# Substitutions in a nanobody against an AlpA family regulator

Our target is an AlpA family transcriptional regulator from Nitrosomonas.

Target sequence: MKFTQVLLRLNDVLSLRGLRKSQHYEDIQNGLFTHPVKIGSRASAWPEHEVAAINAARIAGMTDDEIRELVMKLEAARKVATLDDCHDCHCLRQFLPTSQMKPVQVVKEV

Starting nanobody, numbered sequentially along the chain: QVQLQESGGGLVQAGGSLRLSCAASGSINIYNPMGWYRQAPGKQREFVAISVLDVPVLAGSVKGRFTISRDNAKNTVYLQMNSLEPEDTAVYYCNVFIGQQLYWGQGTQVTVSA

Structure prediction before any mutation:
């Protein structure tokens, strides 16, 4: 089973959320959106499924506290996603094919 | 177009269990959020559970009693409801988020008798 994670840059995220930059980062500060992942020395992005999940939550009327829990769990799942290929060991394999990224070989405790 | 088919609703006595199923037709994957919501008579629809990948979130009122799970090979999400109470009586709706739109099922009635 193959799954490709899509990473979205800021302008795409803002467009999908319908928000200006300041509100987007205020939401991150308030725990209502996930923190970006670094995809280069000065480049940040968000997994598309996180943007989709939080948009779905807003459209369906989840409360802010429920969204904060979703955000916490989505960020925690980034560590689990890096271990999916190695369920019985602490392998770190978090990067799906992008032109900028290489697999991270350092295993982090979950 | 995505179509959702819910099943598993019915009448159950308080303290009992039910398992709801929601099968989606069409092209979905593990990255598309799927969830359960419910609407009791005279109330607004409320959140019950959501799953994206293996990330479940449940409403506080059902934590410890309900579980959400997903069979991605079958494009199906499940809601296991244990220790049911009369206050859980509602129409339960499944949804999926694809292409920046929510798609809803038609709902399945769950009735919990005292």
């Amino acid at each position: 089973m193959k799954f490709t994670q899509v990473l979205l840059r800021l302008n795409d995220v803002l467009s999908l959320r319908g928000l200006r930059k300041s509100q987007h980062y205020e939401d991150i500060q308030n725990g209502l959106f996930t923190h970006p992942v670094k995809i280069g020395s000065r480049a940040s992005a968000w997994p598309e499924h996180e943007v989709a999940a939080i948009n779905a939550a807003r459209i369906a009327g989840m409360t802010d506290d429920e969204i904060r829990e979703l955000v916490m769990k989505l960020e925690a799942a980034r560590k689990v996603a890096t271990l999916d290929d190695c369920h019985d060991c602490h392998c770190l394999r978090q990067f799906l094919p992008t032109s900028q990224m290489k697999p991270v070989q350092v295993v982090k405790e979950v | 177009q995505v179509q959702l088919q819910e099943s598993g609703g019915g009448l159950v006595q308080a303290g009992g269990s039910l398992r709801l199923s929601c099968a989606a037709s069409g092209s979905i994957n593990i990255y598309n959020p799927m969830g359960w919501y419910r609407q009791a008579p005279g109330k607004q629809r409320e959140f019950v559970a959501i799953s994206v990948l293996d990330v479940p979130v449940l409403a506080g009122s059902v934590k410890g009693r309900f579980t959400i799970s997903r069979d991605n090979a079958k494009n199906t999400v499940y809601l296991q409801m244990n220790s049911l109470e009369p206050e859980d009586t509602a129409v339960y709706y499944c949804n999926v988020f694809i292409g920046q739109q929510l798609y809803w099922g038609q709902g399945t009635q769950v009735t919990v008798s005292a």

Every structure and binding outcome here comes from computation rather than experiment.

## I30→Q/L58→P

We begin with two binder residues: I30 in CDR1, which has no lasting target contact, and L58 in CDR2, which grazes target E69. With glutamine and proline in their places, predicted binding is greatly reduced. Q30 reaches target F3, while P58 only skims E69 and K73. These contacts don't explain the loss, and the starting sequence remains our working design.

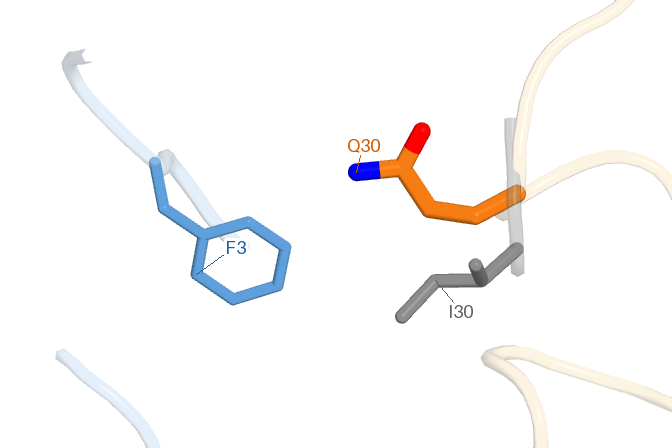
Binder I30→Q beside target F3, with the old side chain gray, the new one orange and target residues blue. In every panel, a dashed line is a polar contact in that particular model; the description keeps to bonds found in a majority of the models.

## V57→I

Binder V57 in CDR2 rests against E69 and L70 on a target helix, and isoleucine lengthens it by one carbon. Computed binding goes down sharply. I57 keeps both neighbors and adds target K73, so more contact need not mean a better fit. Space here may be tight.

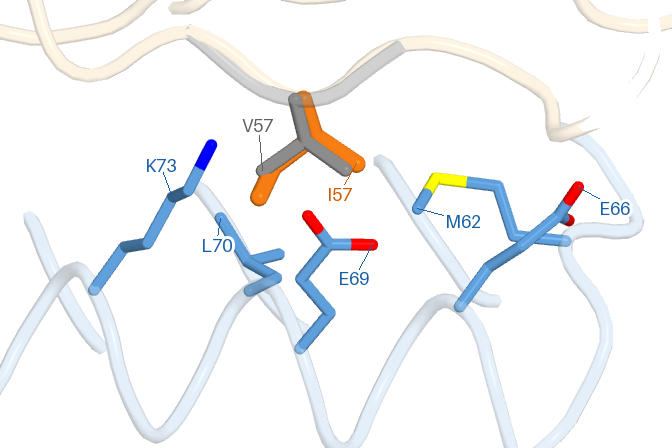
Binder V57→I among target E69, L70 and K73.

## L58→P

Now take the proline alone, replacing the binder leucine that brushes target E69. This variant is predicted to bind worse. P58 again makes only glancing contact with target E69 and K73. Proline restricts the backbone and removes an amide hydrogen, which may disturb this end of CDR2.

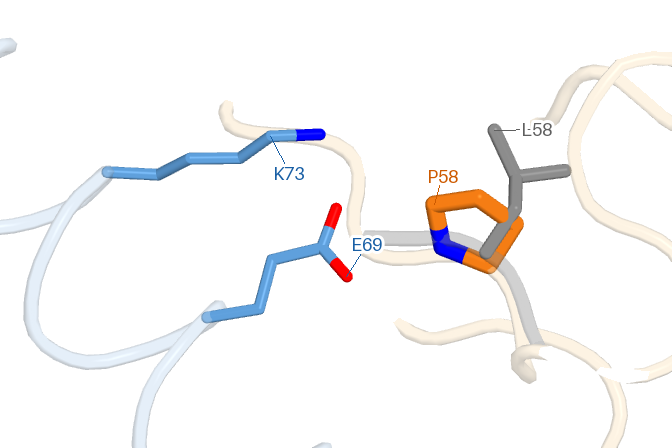
Binder L58→P near target E69 and K73.

## Y31→F/A59→I

Binder Y31 in CDR1 lies against target F3, Q5 and H49, while A59 in CDR2 grazes target E66. We remove the tyrosine's hydroxyl and enlarge the alanine, and predicted binding is greatly reduced. F31 keeps target F3 and H49 but loses Q5, and I59 still scarcely reaches E66. The added bulk seems to buy nothing, though either substitution could be responsible.

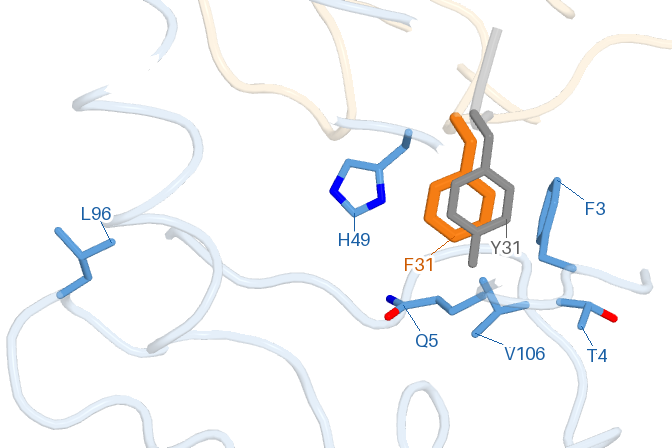
Binder Y31→F with target F3, T4, Q5 and H49.

## I30→W/Y31→E

Here tryptophan replaces the binder's unengaged I30, and glutamate replaces the Y31 ring that meets target F3, Q5 and H49. Computed binding goes down. W30 finds target F3, but E31 retains only H49 and sits near target E48. Losing the ring and bringing negative charges together are both plausible costs.

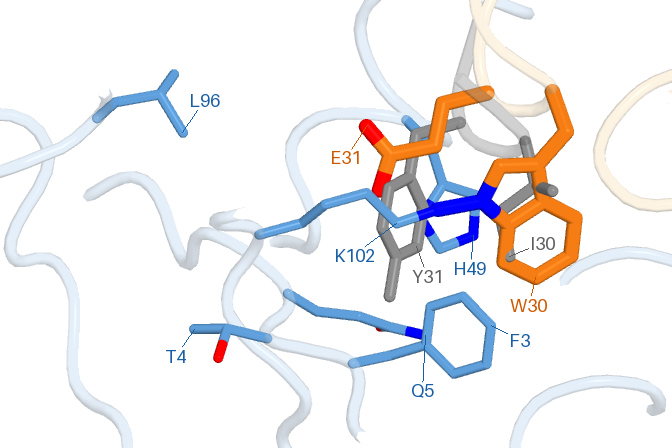
Binder I30→W/Y31→E with target F3, T4, Q5 and H49.

## I30→T/P33→A

Binder P33 in CDR1 sits on a helical patch of target alanines, A52, A53 and A56. It becomes alanine, while I30, with no stable partner, becomes threonine. The pair is predicted to bind worse. Neither new residue holds a target contact. Alanines offer little to reach for, so the binder probably has to supply the volume, as the proline ring does.

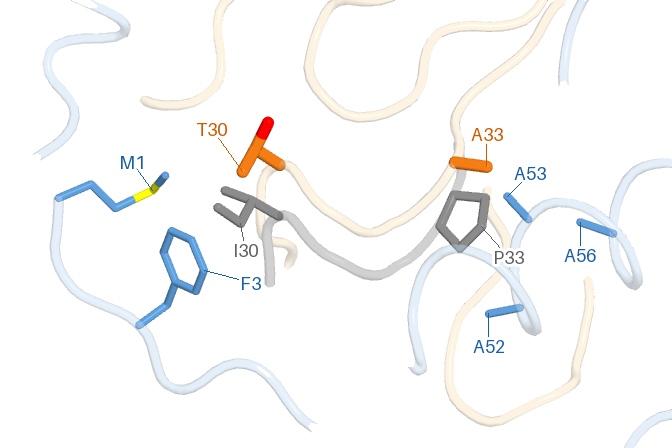
Binder I30→T/P33→A with target F3, A52, A53 and A56.

## P33→F

What about a larger ring at binder position 33, over target A52, A53 and A56? Predicted binding is essentially unchanged, and we keep proline. F33 touches target A53, A56, A57 and M62, but the nanobody shifts and its Q100 loses a hydrogen bond to target N55. The gains and losses may cancel.

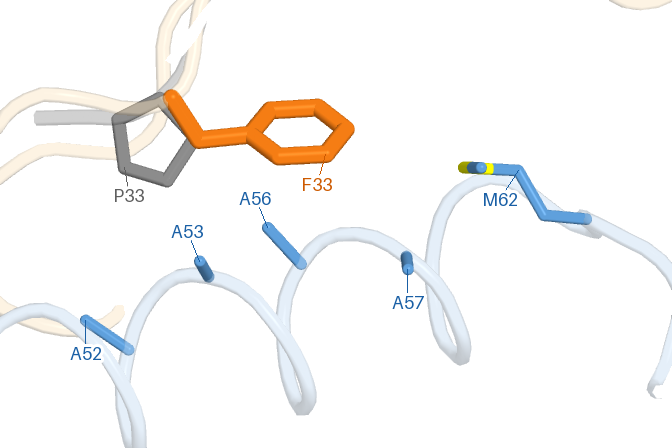
Binder P33→F with target A52, A53, A56, A57 and M62.

## I50→P/Q100→V

Binder I50 in CDR2 contacts target M62. Q100 in CDR3 lies against target L16 and hydrogen-bonds to N55. With proline and valine there, computed binding goes down steeply. The model finds no reliable placement, so we cannot read new contacts. Valine's side chain cannot hydrogen-bond, and proline may distort the strand entering CDR2, but the effects aren't separated.

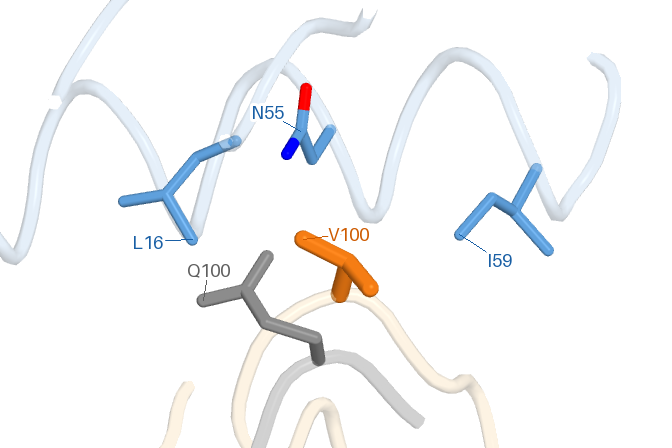
Binder Q100→V, overlaid on the working design's pose, with target L16, N55 and I59.

## P33→D/F97→L

Binder P33 covers the alanine patch, and F97 in CDR3 spans target A52, N55, A56 and I59. When they become aspartate and leucine, predicted binding is reduced. D33 hardly reaches target A53, and L97 covers A52, A53 and A56. The pose moves, bringing CDR2 against target L74 and A77 but taking binder L102 off target I59. A charge probably suits this nonpolar patch poorly, and leucine lacks the ring's breadth.

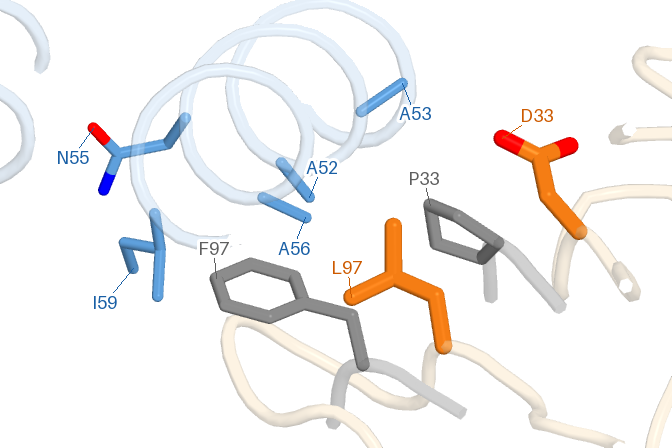
Binder P33→D/F97→L with target A52, A53, N55, A56 and I59.

## Y31→W/V52→Y

This variant enlarges binder Y31, which meets target F3, Q5 and H49, and binder V52 in CDR2, which meets target A53. It is predicted to bind far worse. No dependable pose emerges. Crowding by one or both rings is possible, but we have no contacts to check that against.

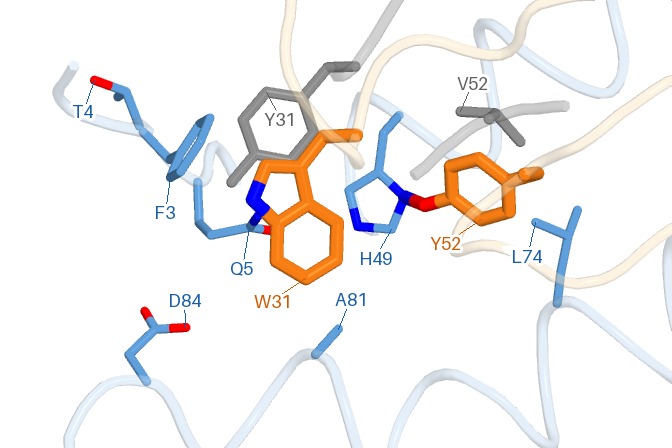
Binder Y31→W/V52→Y with target F3, Q5, H49 and L74.

## V52→P

Next, binder V52 alone becomes proline at its seat on target A53. Computed binding goes down. P52 keeps that contact and adds target L70, so the contacts don't account for the result. The cost may lie in constraining the CDR2 backbone.

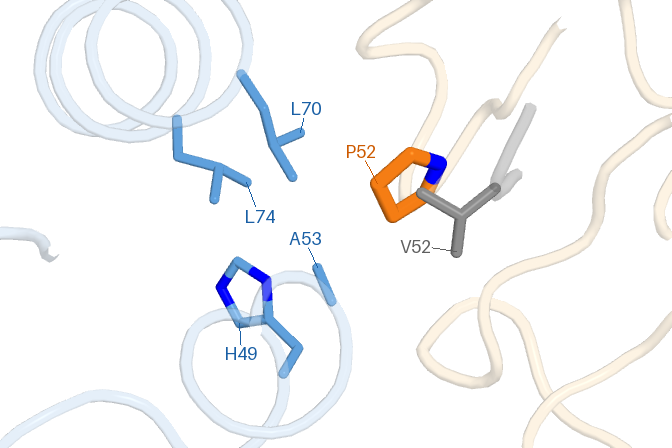
Binder V52→P with target H49, A53, L70 and L74.

## Y31→F/Q101→I

We return to phenylalanine for binder Y31, beside target F3, Q5 and H49, now with isoleucine for Q101, a CDR3 residue without a persistent target contact. Predicted binding is improved, and this becomes the working design.

F31 keeps the tyrosine's neighbors and adds target T4, while I101 stays off the target. Elsewhere, binder Y37 gains target M62, and binder V57 gains target K73, suggesting a subtly closer fit. The hydroxyl appears dispensable, but Y31→F also appeared in the unfavorable pair with A59→I, so we can't credit either substitution alone.

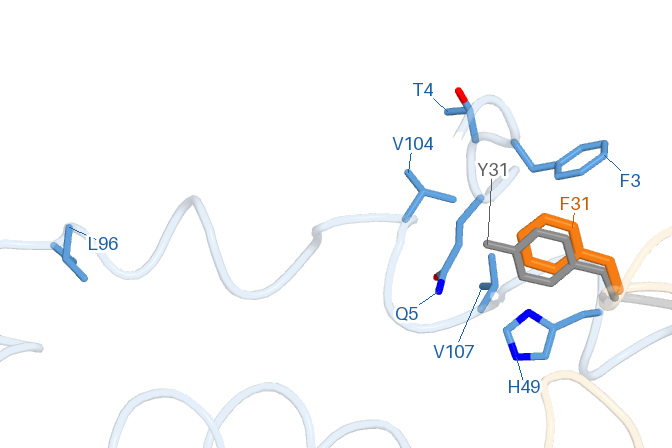
Binder Y31→F among target F3, T4, Q5 and H49.

## F97→M

With F31 and I101 carried forward, methionine replaces the binder's F97 ring over target A52, N55, A56 and I59. The variant is predicted to bind worse. M97 no longer reaches target I59, and binder F31, P33 and Y37 lose target T4, A56 and M62, respectively. A broad, rigid ring may steady the whole interface better than a flexible chain does.

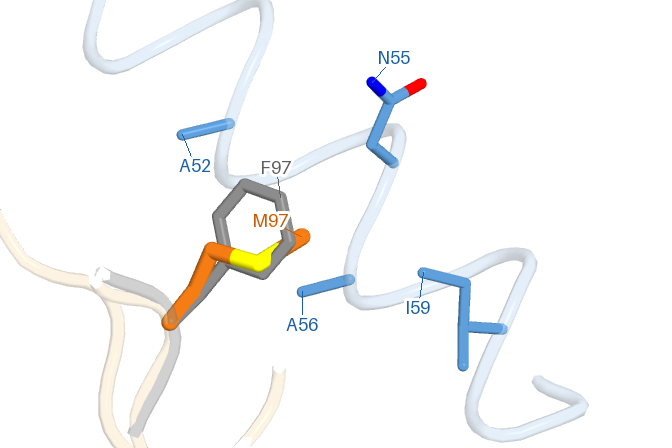
Binder F97→M, with the earlier binder overlaid on the new pose, beside target A52, N55, A56 and I59.

## L102→F

Binder L102 in CDR3 nestles against target I59 and A60. Make it phenylalanine, and predicted binding is reduced. F102 trades target A60 for A56, and the nanobody shifts. CDR2 gains contacts with target M62 and E66, but binder F31, P33 and Y37 lose target T4, A52 and M62, respectively. The ring seems to fit only by displacing other parts of the interface.

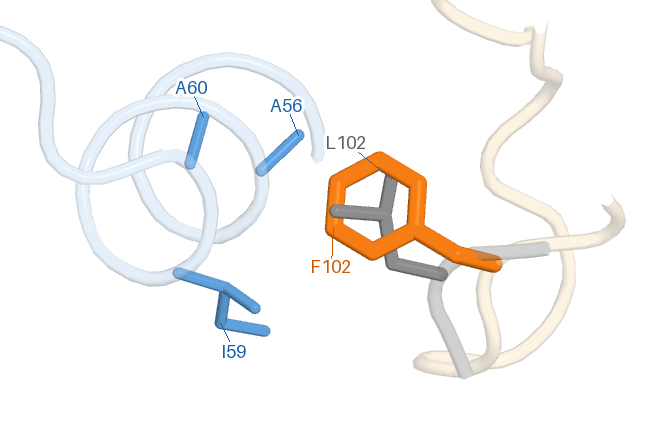
Binder L102→F with target A56, I59 and A60.

## N29→L/V57→I

Binder N29 in CDR1 has no regular target partner, while V57 now touches target E69, L70 and K73. With leucine and isoleucine in their places, computed binding goes down a long way. The pose is too uncertain to interpret. V57→I was very costly alone, making it the likelier cause, though N29→L may contribute.

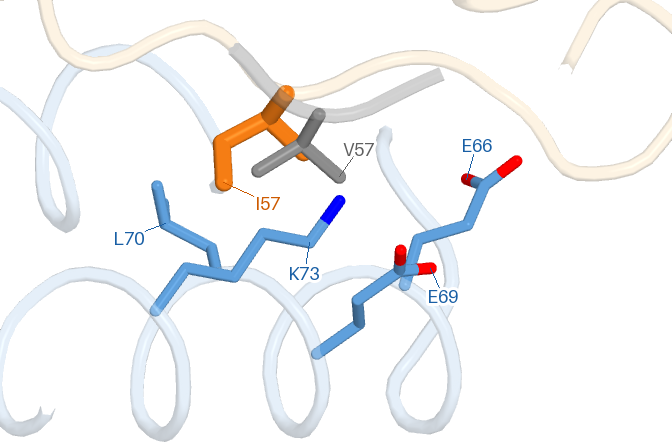
Binder V57→I with target E66, E69, L70 and K73.

## D54→R

This substitution reverses the charge of binder D54, a CDR2 residue that just brushes target V107. Predicted binding is about the same, so aspartate stays. R54 lies against target D84 and D85. The charges look complementary, but the cost of ordering and desolvating an arginine may offset the attraction.

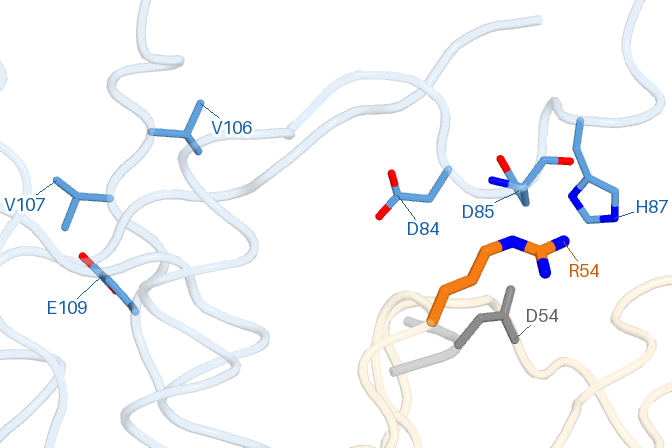
Binder D54→R with target D84, D85 and V107.

## L102→Y

Back at binder L102, against target I59 and A60, we now have tyrosine. This variant is predicted to bind much worse. Y102 contacts target A56 and I59 and hydrogen-bonds to the A56 backbone. The pose shifts, and the backbone of binder G60 bonds to target E66, but binder F31, Y37 and V57 lose target T4, M62 and K73, respectively. Both aromatics give up target A60 and move the binder, suggesting that shape matters more here than extra hydrogen bonds.

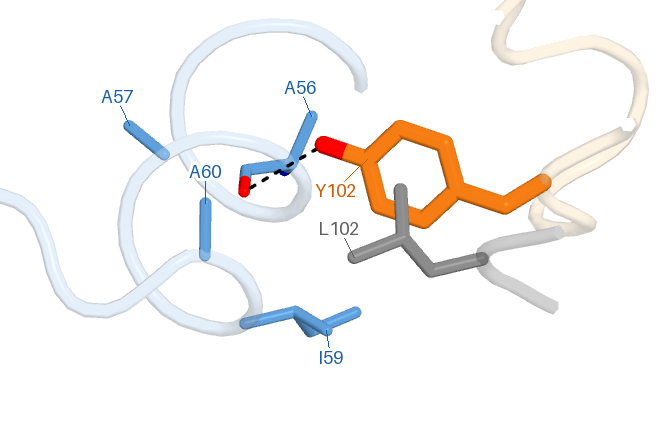
Binder L102→Y with target A56, A57, I59 and A60.

## P56→E

Binder P56 in CDR2 hydrogen-bonds through its backbone to target K73. With glutamate there, computed binding goes up, and the substitution joins the working design.

E56 keeps that backbone bond, while binder V55 gains target L74 and binder V57 lets go of target K73. We see no salt bridge from the glutamate. Removing proline may let the loop settle, or a negative charge may suit the nearby lysine, but the contacts don't decide between these readings.

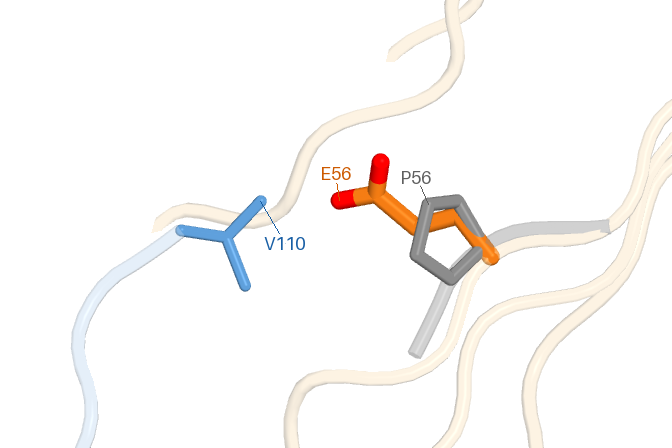
Binder P56→E with target V110.

## V52→P/E56→D

Binder V52, now against target H49 and A53, becomes proline, and E56, with its backbone bond to target K73, shortens to aspartate. Predicted binding is greatly reduced. D56 keeps the bond and adds a salt bridge to K73, P52 exchanges target H49 for L70, and binder I50 gains target M62. Proline was already unfavorable here alone, so it may outweigh the salt bridge, but the aspartate's own effect is unknown.

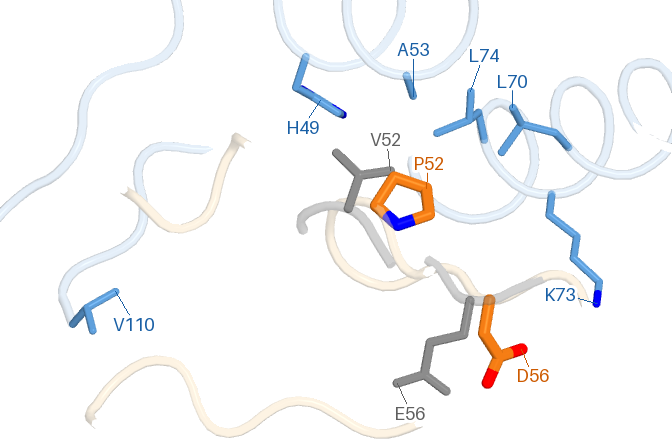
Binder V52→P/E56→D with target H49, A53, L70 and K73.

## Y31→F/P56→E/Q101→I

The best design overall carries these three substitutions. It has a confidently modelled interface and is predicted to bind far better than the start.

Final sequence: QVQLQESGGGLVQAGGSLRLSCAASGSINIFNPMGWYRQAPGKQREFVAISVLDVEVLAGSVKGRFTISRDNAKNTVYLQMNSLEPEDTAVYYCNVFIGQILYWGQGTQVTVSA

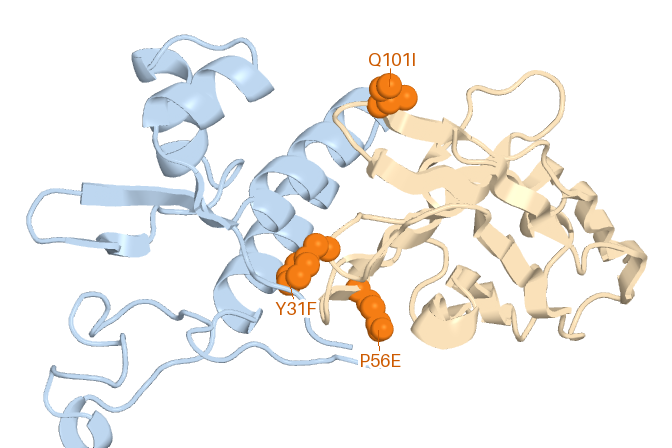
The whole final complex, with the target pale blue, the binder pale orange and the side chains that differ from the start as orange spheres.

So what does this target want? The predictions favor fitted, nonpolar cover for its helical A52, A53, A56, I59 and A60. On the binder, that means a phenylalanine ring at 97, leucine at 102, valine at 52, and proline at 33, where phenylalanine is tolerated. Binder framework residues Y37, F47 and W104, never varied, continue that cover across target A60 and M62. Binder Q100 supplies a hydrogen bond to target N55.

On one flank, the favored designs place binder F31 against target F3, T4, Q5 and H49, in company with I101, which stays off the interface. On the other, they keep a small valine at binder 57 against target E69 and L70, glutamate at 56 with its backbone bonded to target K73, and a salt bridge from binder K63 to target E69.

The predictions argue against proline at binder 52 or 58, isoleucine at 57, methionine at 97, and phenylalanine or tyrosine at 102. Acidic residues at 31 and 33 also look unfavorable, though we see them only in pairs. Above all, the predictions favor preserving the fit of the whole interface, since an added contact, hydrogen bond or salt bridge often comes with lower computed binding.